# Side-chain substitutions in a nanobody against RidA

The target is the enamine deaminase RidA, a YjgF/YER057c/UK114 family protein from Pseudomonadota.

Target sequence: MSEFMVNFIAFNESRDTCQMVLVEGPWDGDIEDHLRGLQDRMFGCLNAALDGQLAAQFPEAKGLNVLIRIDCYDVPRDEVEAFFGRFTDGIAAMSDYSAAGSPYVCQFLFEISFDTVADA

Starting nanobody (VHH) sequence, numbered sequentially: EVQLVESGGRLVRTGGSLRLSCAASGSTSIIDMVGWFRQAPGKEREVVALILMGSGLKWHADFVKGRFTISRDNAKNTVYLQMNSLKPEDTAVYYCAAFEFVRFDDYWGQGTQVTVSS

A model of the two together, with the target as the first chain:
């Protein structure tokens, strides 16, 4: 049973950020079901980073920033972007983890892009 | 379809402690985040503390850091705000709010008055 389901892990050039990359799409025509699935994946990434599962698989990620990046294709952009904004607004106040005290994560960062052709 | 009821607000002396409760009923499994907010007379409502229901991740505003703690009891569908080292400037009506991210539903309680005297 996997605690988090990412498409891949990447580190930035300065190696202060571990990227958890989710590729989303195509949707099946039920926007609420799609968004709840995306939310489950995003919370799964947050939980895996915070509880040490990410660092157990990738020890170099311990203590770095964690970027949760969503690359979307063939999804309804307006609805997904609105959801992403609301989700990240709810998390944004938590980028300072002084109350949480996690030894595994410096800050959470979030990015989303639509119709990305990463391997053109 | 979520009802929130705050309780526990009362008059306390400076330096005292108080625990607020936010009891939730209805379709509570859809709630993604719960927060405590406060509003003093003539001021805008401000966020005090937040908790993500899925992860338990907590946040506290700088002006309450080290003094207030948000927590939850999932068995009772209740979220708490423990308030220590209370100051007169903490006097306000305290509200709990619940948020569902997918449908953008916000649910608010009616508030509980906290008054901190000298």
């Amino acid at each position: 049973m996997s605690e988090f389901m990412v498409n891949f892990i990447a580190f930035n050039e300065s190696r202060d950020t571990c990227q958890m990359v989710l590729v989303e799409g195509p949707w099946d025509g039920d926007i609420e079901d799609h968004l709840r699935g995306l939310q489950d994946r995003m919370f799964g990434c947050l939980n895996a980073a915070l509880d040490g599962q990410l660092a157990a698989q990738f020890p170099e990620a311990k203590g770095l920033n964690v970027l949760i990046r969503i690359d979307c294709y063939d999804v309804p952009r307006d609805e997904v972007e609105a959801f992403f904004g609301r989700f990240t607004d709810g998390i944004a106040a938590m980028s300072d983890y002084s109350a949480a005290g996690s030894p595994y994560v410096c800050q959470f960062l979030f990015e989303i892009s639509f119709d990305t052709v990463a391997d053109a | 379809e979520v009802q929130l009821v705050e309780s526990g607000g009362r008059l306390v002396r400076t330096g005292g402690s108080l625990r607020l409760s936010c009891a939730a009923s209805g379709s509570t499994s859809i709630i993604d985040m719960v927060g405590w907010f406060r509003q003093a007379p003539g001021k805008e409502r401000e966020v005090v503390a937040l908790i993500l229901m899925g992860s338990g991740l907590k946040w506290h505003a700088d002006f309450v850091k080290g003094r207030f703690t948000i927590s939850r009891d999932n068995a009772k569908n209740t979220v708490y705000l423990q308030m220590n080292s209370l100051k007169p400037e903490d006097t306000a009506v305290y509200y709990c709010a619940a948020f569902e991210f997918v449908r953008f539903d916000d649910y608010w309680g009616q508030g509980t008055q906290v008054t901190v005297s000298s």

All structures here are computed models, and every binding outcome is a prediction drawn from them rather than a measurement.

## 1. S55D

In the binder's CDR2, S55 only grazes target N47. The S55D variant is predicted to bind about as well as the starting design, which remains the template, the best design so far. Aspartate rests against N47, but the added contact brings no evident benefit.

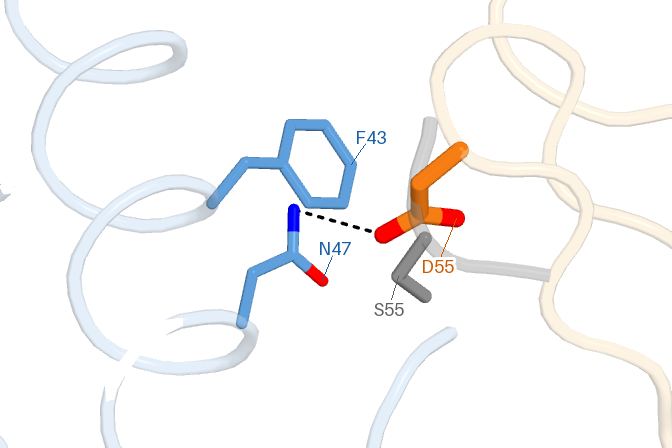
S55D beside target F43 and N47, with the old side chain gray, the new one orange and target residues blue. Each close-up shows one of several predicted models, with close polar atoms joined by dashes; the description keeps to bonds found in a majority of the models.

## 2. F101Y

F101 in CDR3 sits among target F43, F83, R86 and F87. With F101Y, predicted binding comes out far weaker than for the template. The model cannot place this candidate reliably, so its contacts are unknown. Possibly this largely aromatic site has no room for an added hydroxyl.

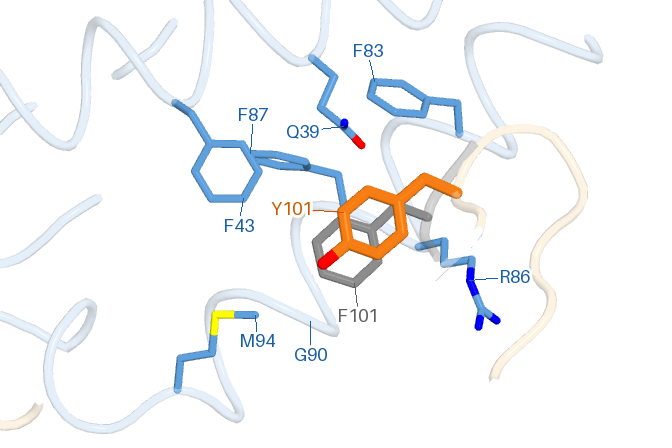
F101Y with target F43, F83, R86 and F87.

## 3. R103W

R103 in CDR3 forms a salt bridge with target E32 while lying near the like charge of target R36. With R103W in place, computed binding falls sharply. No dependable arrangement of the complex emerges. Tryptophan cannot pair with the charge of E32, and its bulk may also fit poorly.

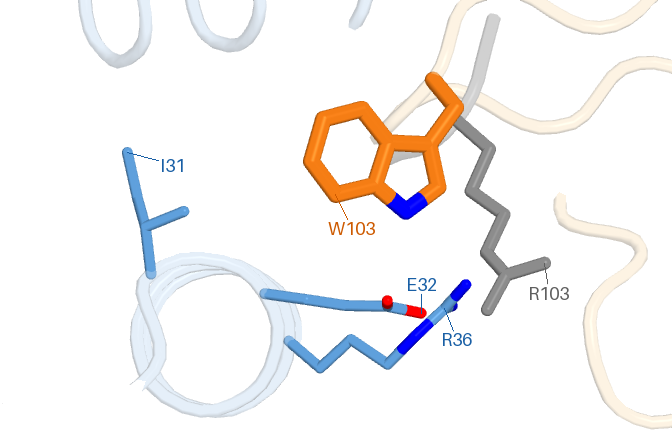
R103W with target I31, E32 and R36.

## 4. G56I

G56 in CDR2 makes no consistent contact with the target. The calculations indicate that G56I strongly favors complex formation, and this candidate becomes the template.

Isoleucine lies against L50 in a target helix, probably covering hydrophobic surface that glycine cannot reach. Elsewhere, binder S55 gains a hydrogen bond to target N47 and binder V102 meets target E32, while binder F101 loses touch with target F43.

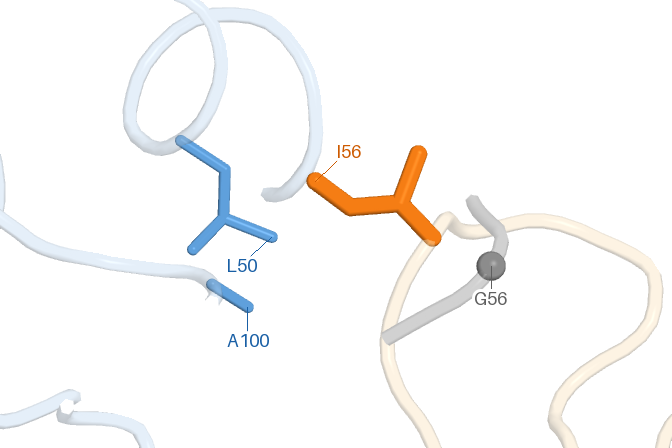
G56I with target L50 and A100.

## 5. F101E

Binder F101 now contacts target F83, R86 and F87. The F101E substitution severely compromises predicted affinity. The candidate has no reliable modelled position, but a plausible cost is burying a carboxylate among aromatic rings, even with R86 nearby.

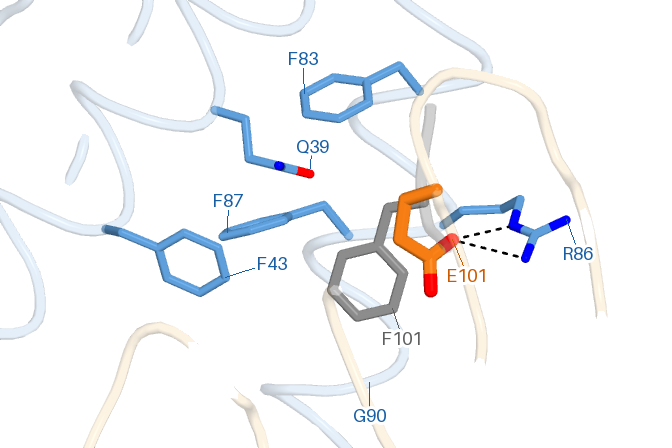
F101E with target F43, F83, R86 and F87.

## 6. E100D

E100 in CDR3 forms a salt bridge with target R36, and its backbone hydrogen-bonds to target R86. On this prediction, E100D would make binding essentially no different. The shorter acid still reaches R36, and the backbone bond disappears without apparent cost. The template keeps E100.

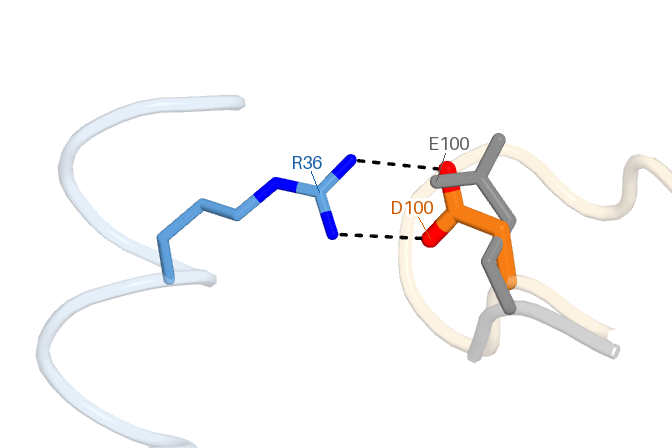
E100D with target R36.

## 7. K58M

K58 in CDR2 only brushes M94, in a target loop. The K58M variant is expected to bind about as well as the template and is not retained. Methionine makes equally little contact, so its hydrophobic character probably has little to act on.

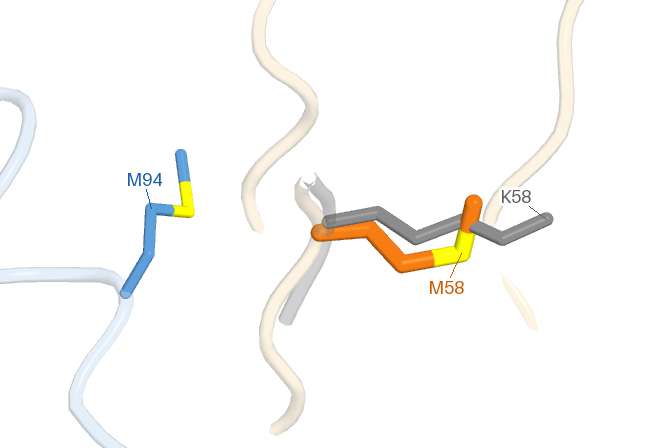
K58M with target M94.

## 8. I56L

Binder I56 rests on target L50. With I56L, modelled binding comes out weaker than for the template. Leucine loses that contact and merely skims target N47, while the hydrogen bond from binder S55 to N47 disappears. Because the two residues are isomers, shape is the likely cause: branching at the β-carbon, next to the backbone, may help position the loop.

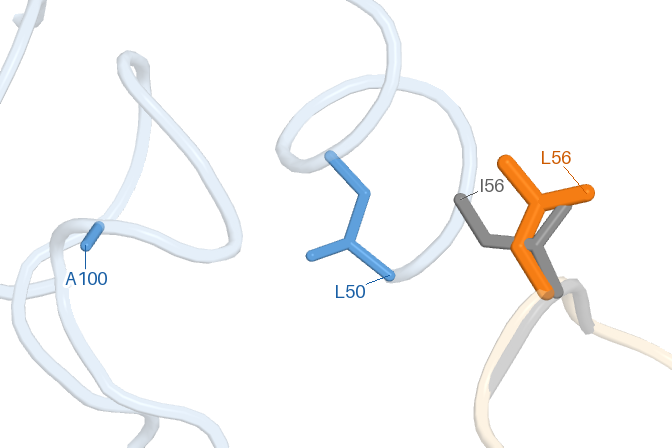
I56L with target L50 and A100.

## 9. V102Y

V102 in CDR3 fits against the helical target residues E32, L35, R36 and F83. With V102Y in place, predicted binding falls.

Tyrosine keeps these neighbors and hydrogen-bonds to E32, and the backbones of binder F101 and R103 gain bonds to target R86. However, binder E100 loses its salt bridge, and binder F104 leaves target A82 and F83. The large ring seems to force a loop rearrangement that the new bonds do not repay.

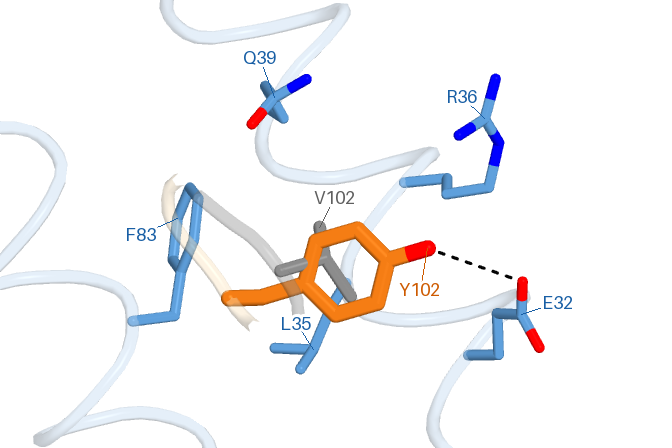
V102Y with target E32, L35, R36 and F83.

## 10. L57I

L57 in CDR2 occupies a hydrophobic patch formed by target L50, M94 and Y97. The calculations indicate that L57I disfavors complex formation. Isoleucine touches the same residues, so the contacts do not explain the loss. Leucine may simply fit more comfortably.

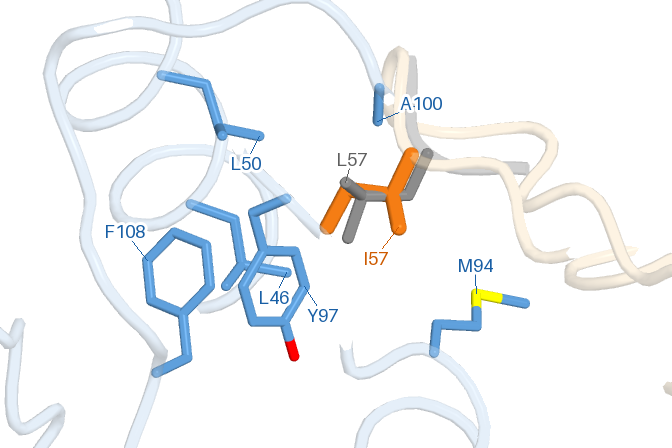
L57I with target L50, M94 and Y97.

## 11. F101S

The ring of binder F101 lies against target F83, R86 and F87. The F101S substitution spares predicted affinity, though the template keeps phenylalanine.

Serine touches the same residues and hydrogen-bonds to the F87 backbone. In CDR1, S29 and the I30 backbone gain bonds to target R36 and Q39 respectively, while D32 trades target Q39 for F43. Binder L57 loses target M94, and binder E100 its salt bridge. A small, neutral residue apparently permits compensation that tyrosine and glutamate do not.

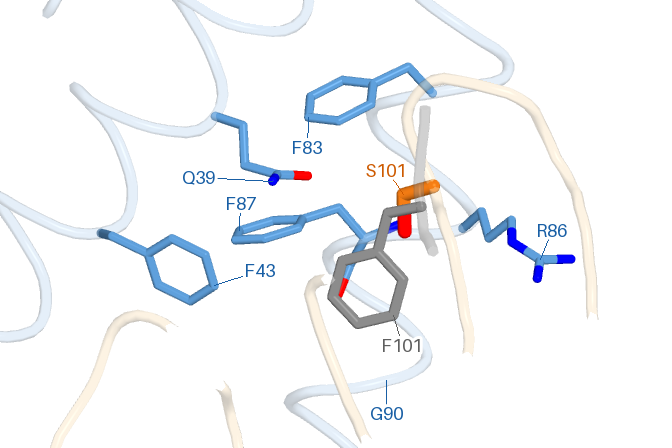
F101S with target Q39, F43, F83, R86 and F87.

## 12. D106W

D106 in CDR3 forms a salt bridge with target R86. On this prediction, D106W would leave binding much the same, and it is not adopted. Tryptophan finds no lasting partner. Binder F101 gains contacts with target F43 and G90, while binder F104 loses target A82 and F83. The salt bridge appears dispensable, perhaps because the loop adjusts.

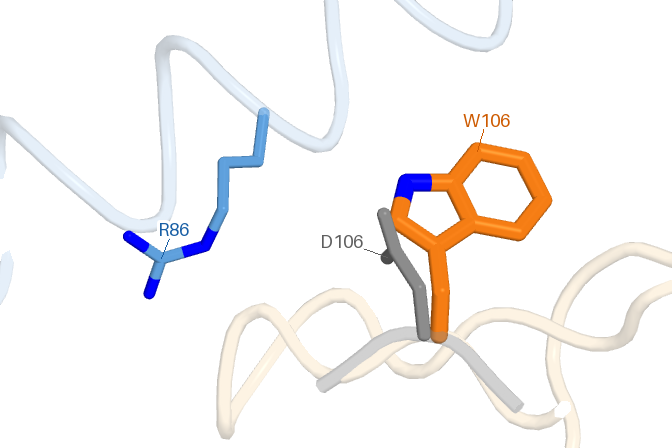
D106W with target R86.

## 13. E100W

Binder E100 pairs with target R36 and bonds through its backbone to target R86. In the model, the E100W variant binds about equally well, leaving the template unchanged. Tryptophan lies against R36, and the backbones of binder F101 and V102 take over bonding to R86. A ring resting on arginine may make up for the lost charge pair.

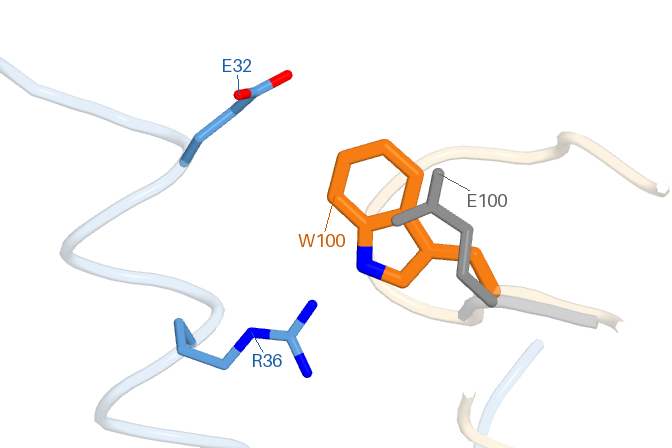
E100W with target E32 and R36.

## 14. L57N

Binder L57 nestles against target L50, M94 and Y97. With L57N, computed binding comes out far weaker than for the template. Asparagine scarcely reaches L50 and M94 and no longer meets Y97. Binder K65 also loses a salt bridge to target D96, although binder W59 gains a hydrogen bond to the target A93 backbone. A short polar amide is probably a poor cover for this hydrophobic patch.

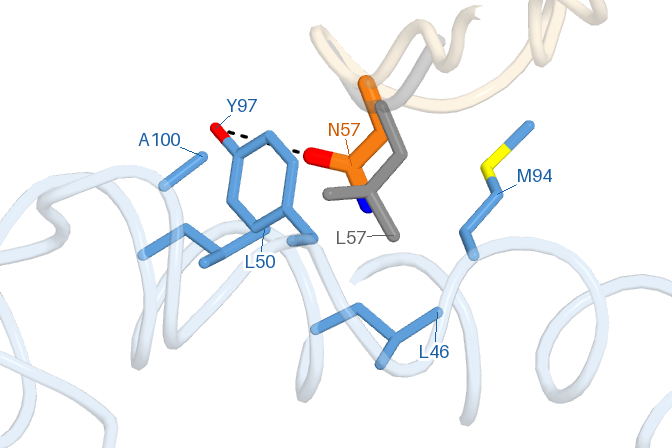
L57N with target L50, M94 and Y97.

## 15. S55Y

In the current template, binder S55 touches target F43 and hydrogen-bonds to target N47. With S55Y in place, predicted binding falls steeply. Tyrosine contacts both residues, but the hydrogen bond is lost, as is the one from the binder G54 backbone to N47. Since the earlier template tolerates aspartate, bulk is the likely problem.

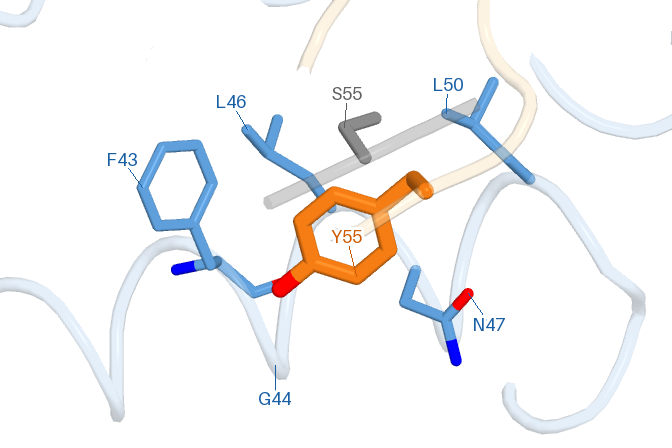
S55Y with target F43, N47 and L50.

## 16. G54K

G54 in CDR2 engages target N47 through a backbone hydrogen bond. The calculations indicate that G54K favors complex formation, and it joins G56I in the template. Lysine preserves the bond and adds contact with target F43. No salt bridge appears, so the gain probably comes from its methylene groups lying against the aromatic ring.

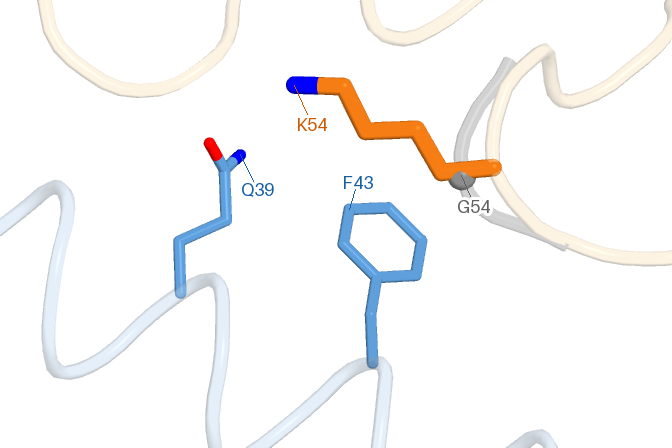
G54K with target Q39 and F43.

## 17. F104G

F104 in CDR3 leans on target A82, F83 and R86. The F104G substitution boosts predicted affinity and is carried into the template.

Glycine retains only a glancing contact with R86. That arginine now hydrogen-bonds to the backbones of binder F101 and V102, giving up binder E100 and D106. Removing the ring may let the loop settle more favorably. Similar bonds appear with E100W without a gain, however, so they are not a full explanation.

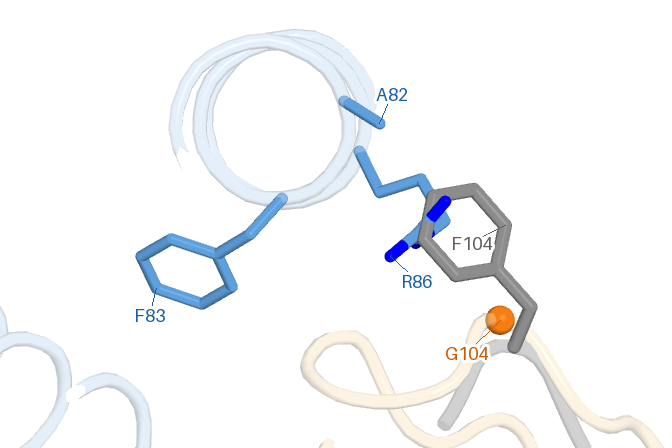
F104G with target A82, F83 and R86.

## 18. I56T

Binder I56 now contacts target L50 and A100. On this prediction, I56T would make little difference to binding, and isoleucine stays. Threonine only lightly touches target N47 and L50, so contact alone does not account for the result. Unlike glycine and leucine, it shares isoleucine's β-branch, which suggests a role in shaping the loop.

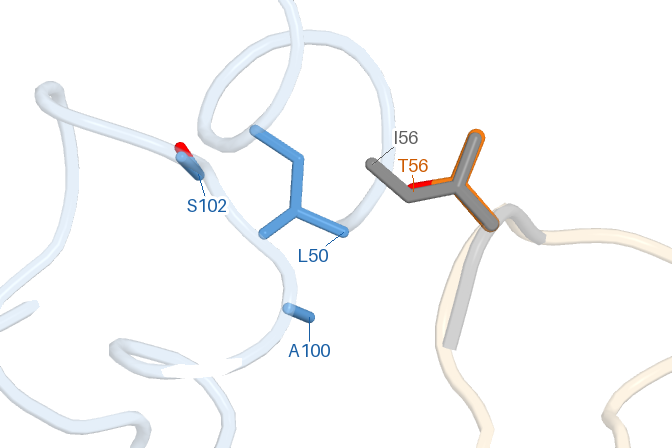
I56T with target L50, A100 and S102.

## The final design and what the target wants

The best design of the series is G54K/G56I/F104G. Its interface is modelled with confidence, and its predicted binding is far better than that of the starting nanobody.

Final sequence: EVQLVESGGRLVRTGGSLRLSCAASGSTSIIDMVGWFRQAPGKEREVVALILMKSILKWHADFVKGRFTISRDNAKNTVYLQMNSLKPEDTAVYYCAAFEFVRGDDYWGQGTQVTVSS

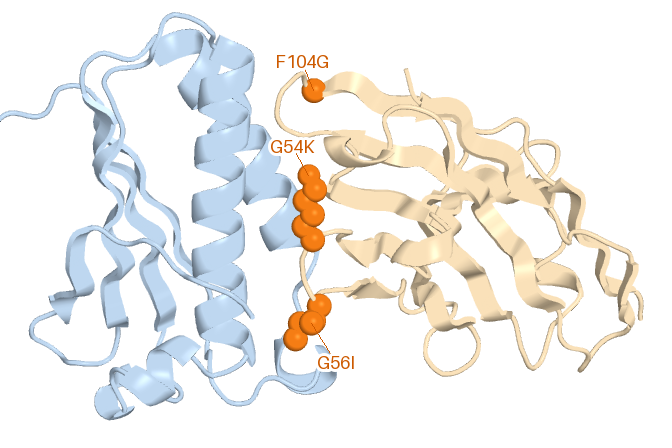
The whole final complex, with the target pale blue, the binder pale orange and the side chains that differ from the start as orange spheres.

In CDR2, the predictions favor close packing on target F43, L50, M94 and Y97, together with hydrogen bonds to target N47. This means lysine over glycine at binder position 54, a small polar residue at 55, a β-branched residue at 56 and leucine at 57.

In CDR3, they favor phenylalanine at 101 against the target's aromatic cluster, with serine tolerated. They also favor compact valine at 102, arginine at 103 facing target E32, and glycine over phenylalanine at 104. Binder positions 58, 100 and 106 accept the replacements tried, even where a salt bridge is lost.

The predictions argue against large aromatic residues at binder positions 55, 102 and 103, tyrosine or glutamate at 101, glycine or leucine at 56, and isoleucine or especially asparagine at 57.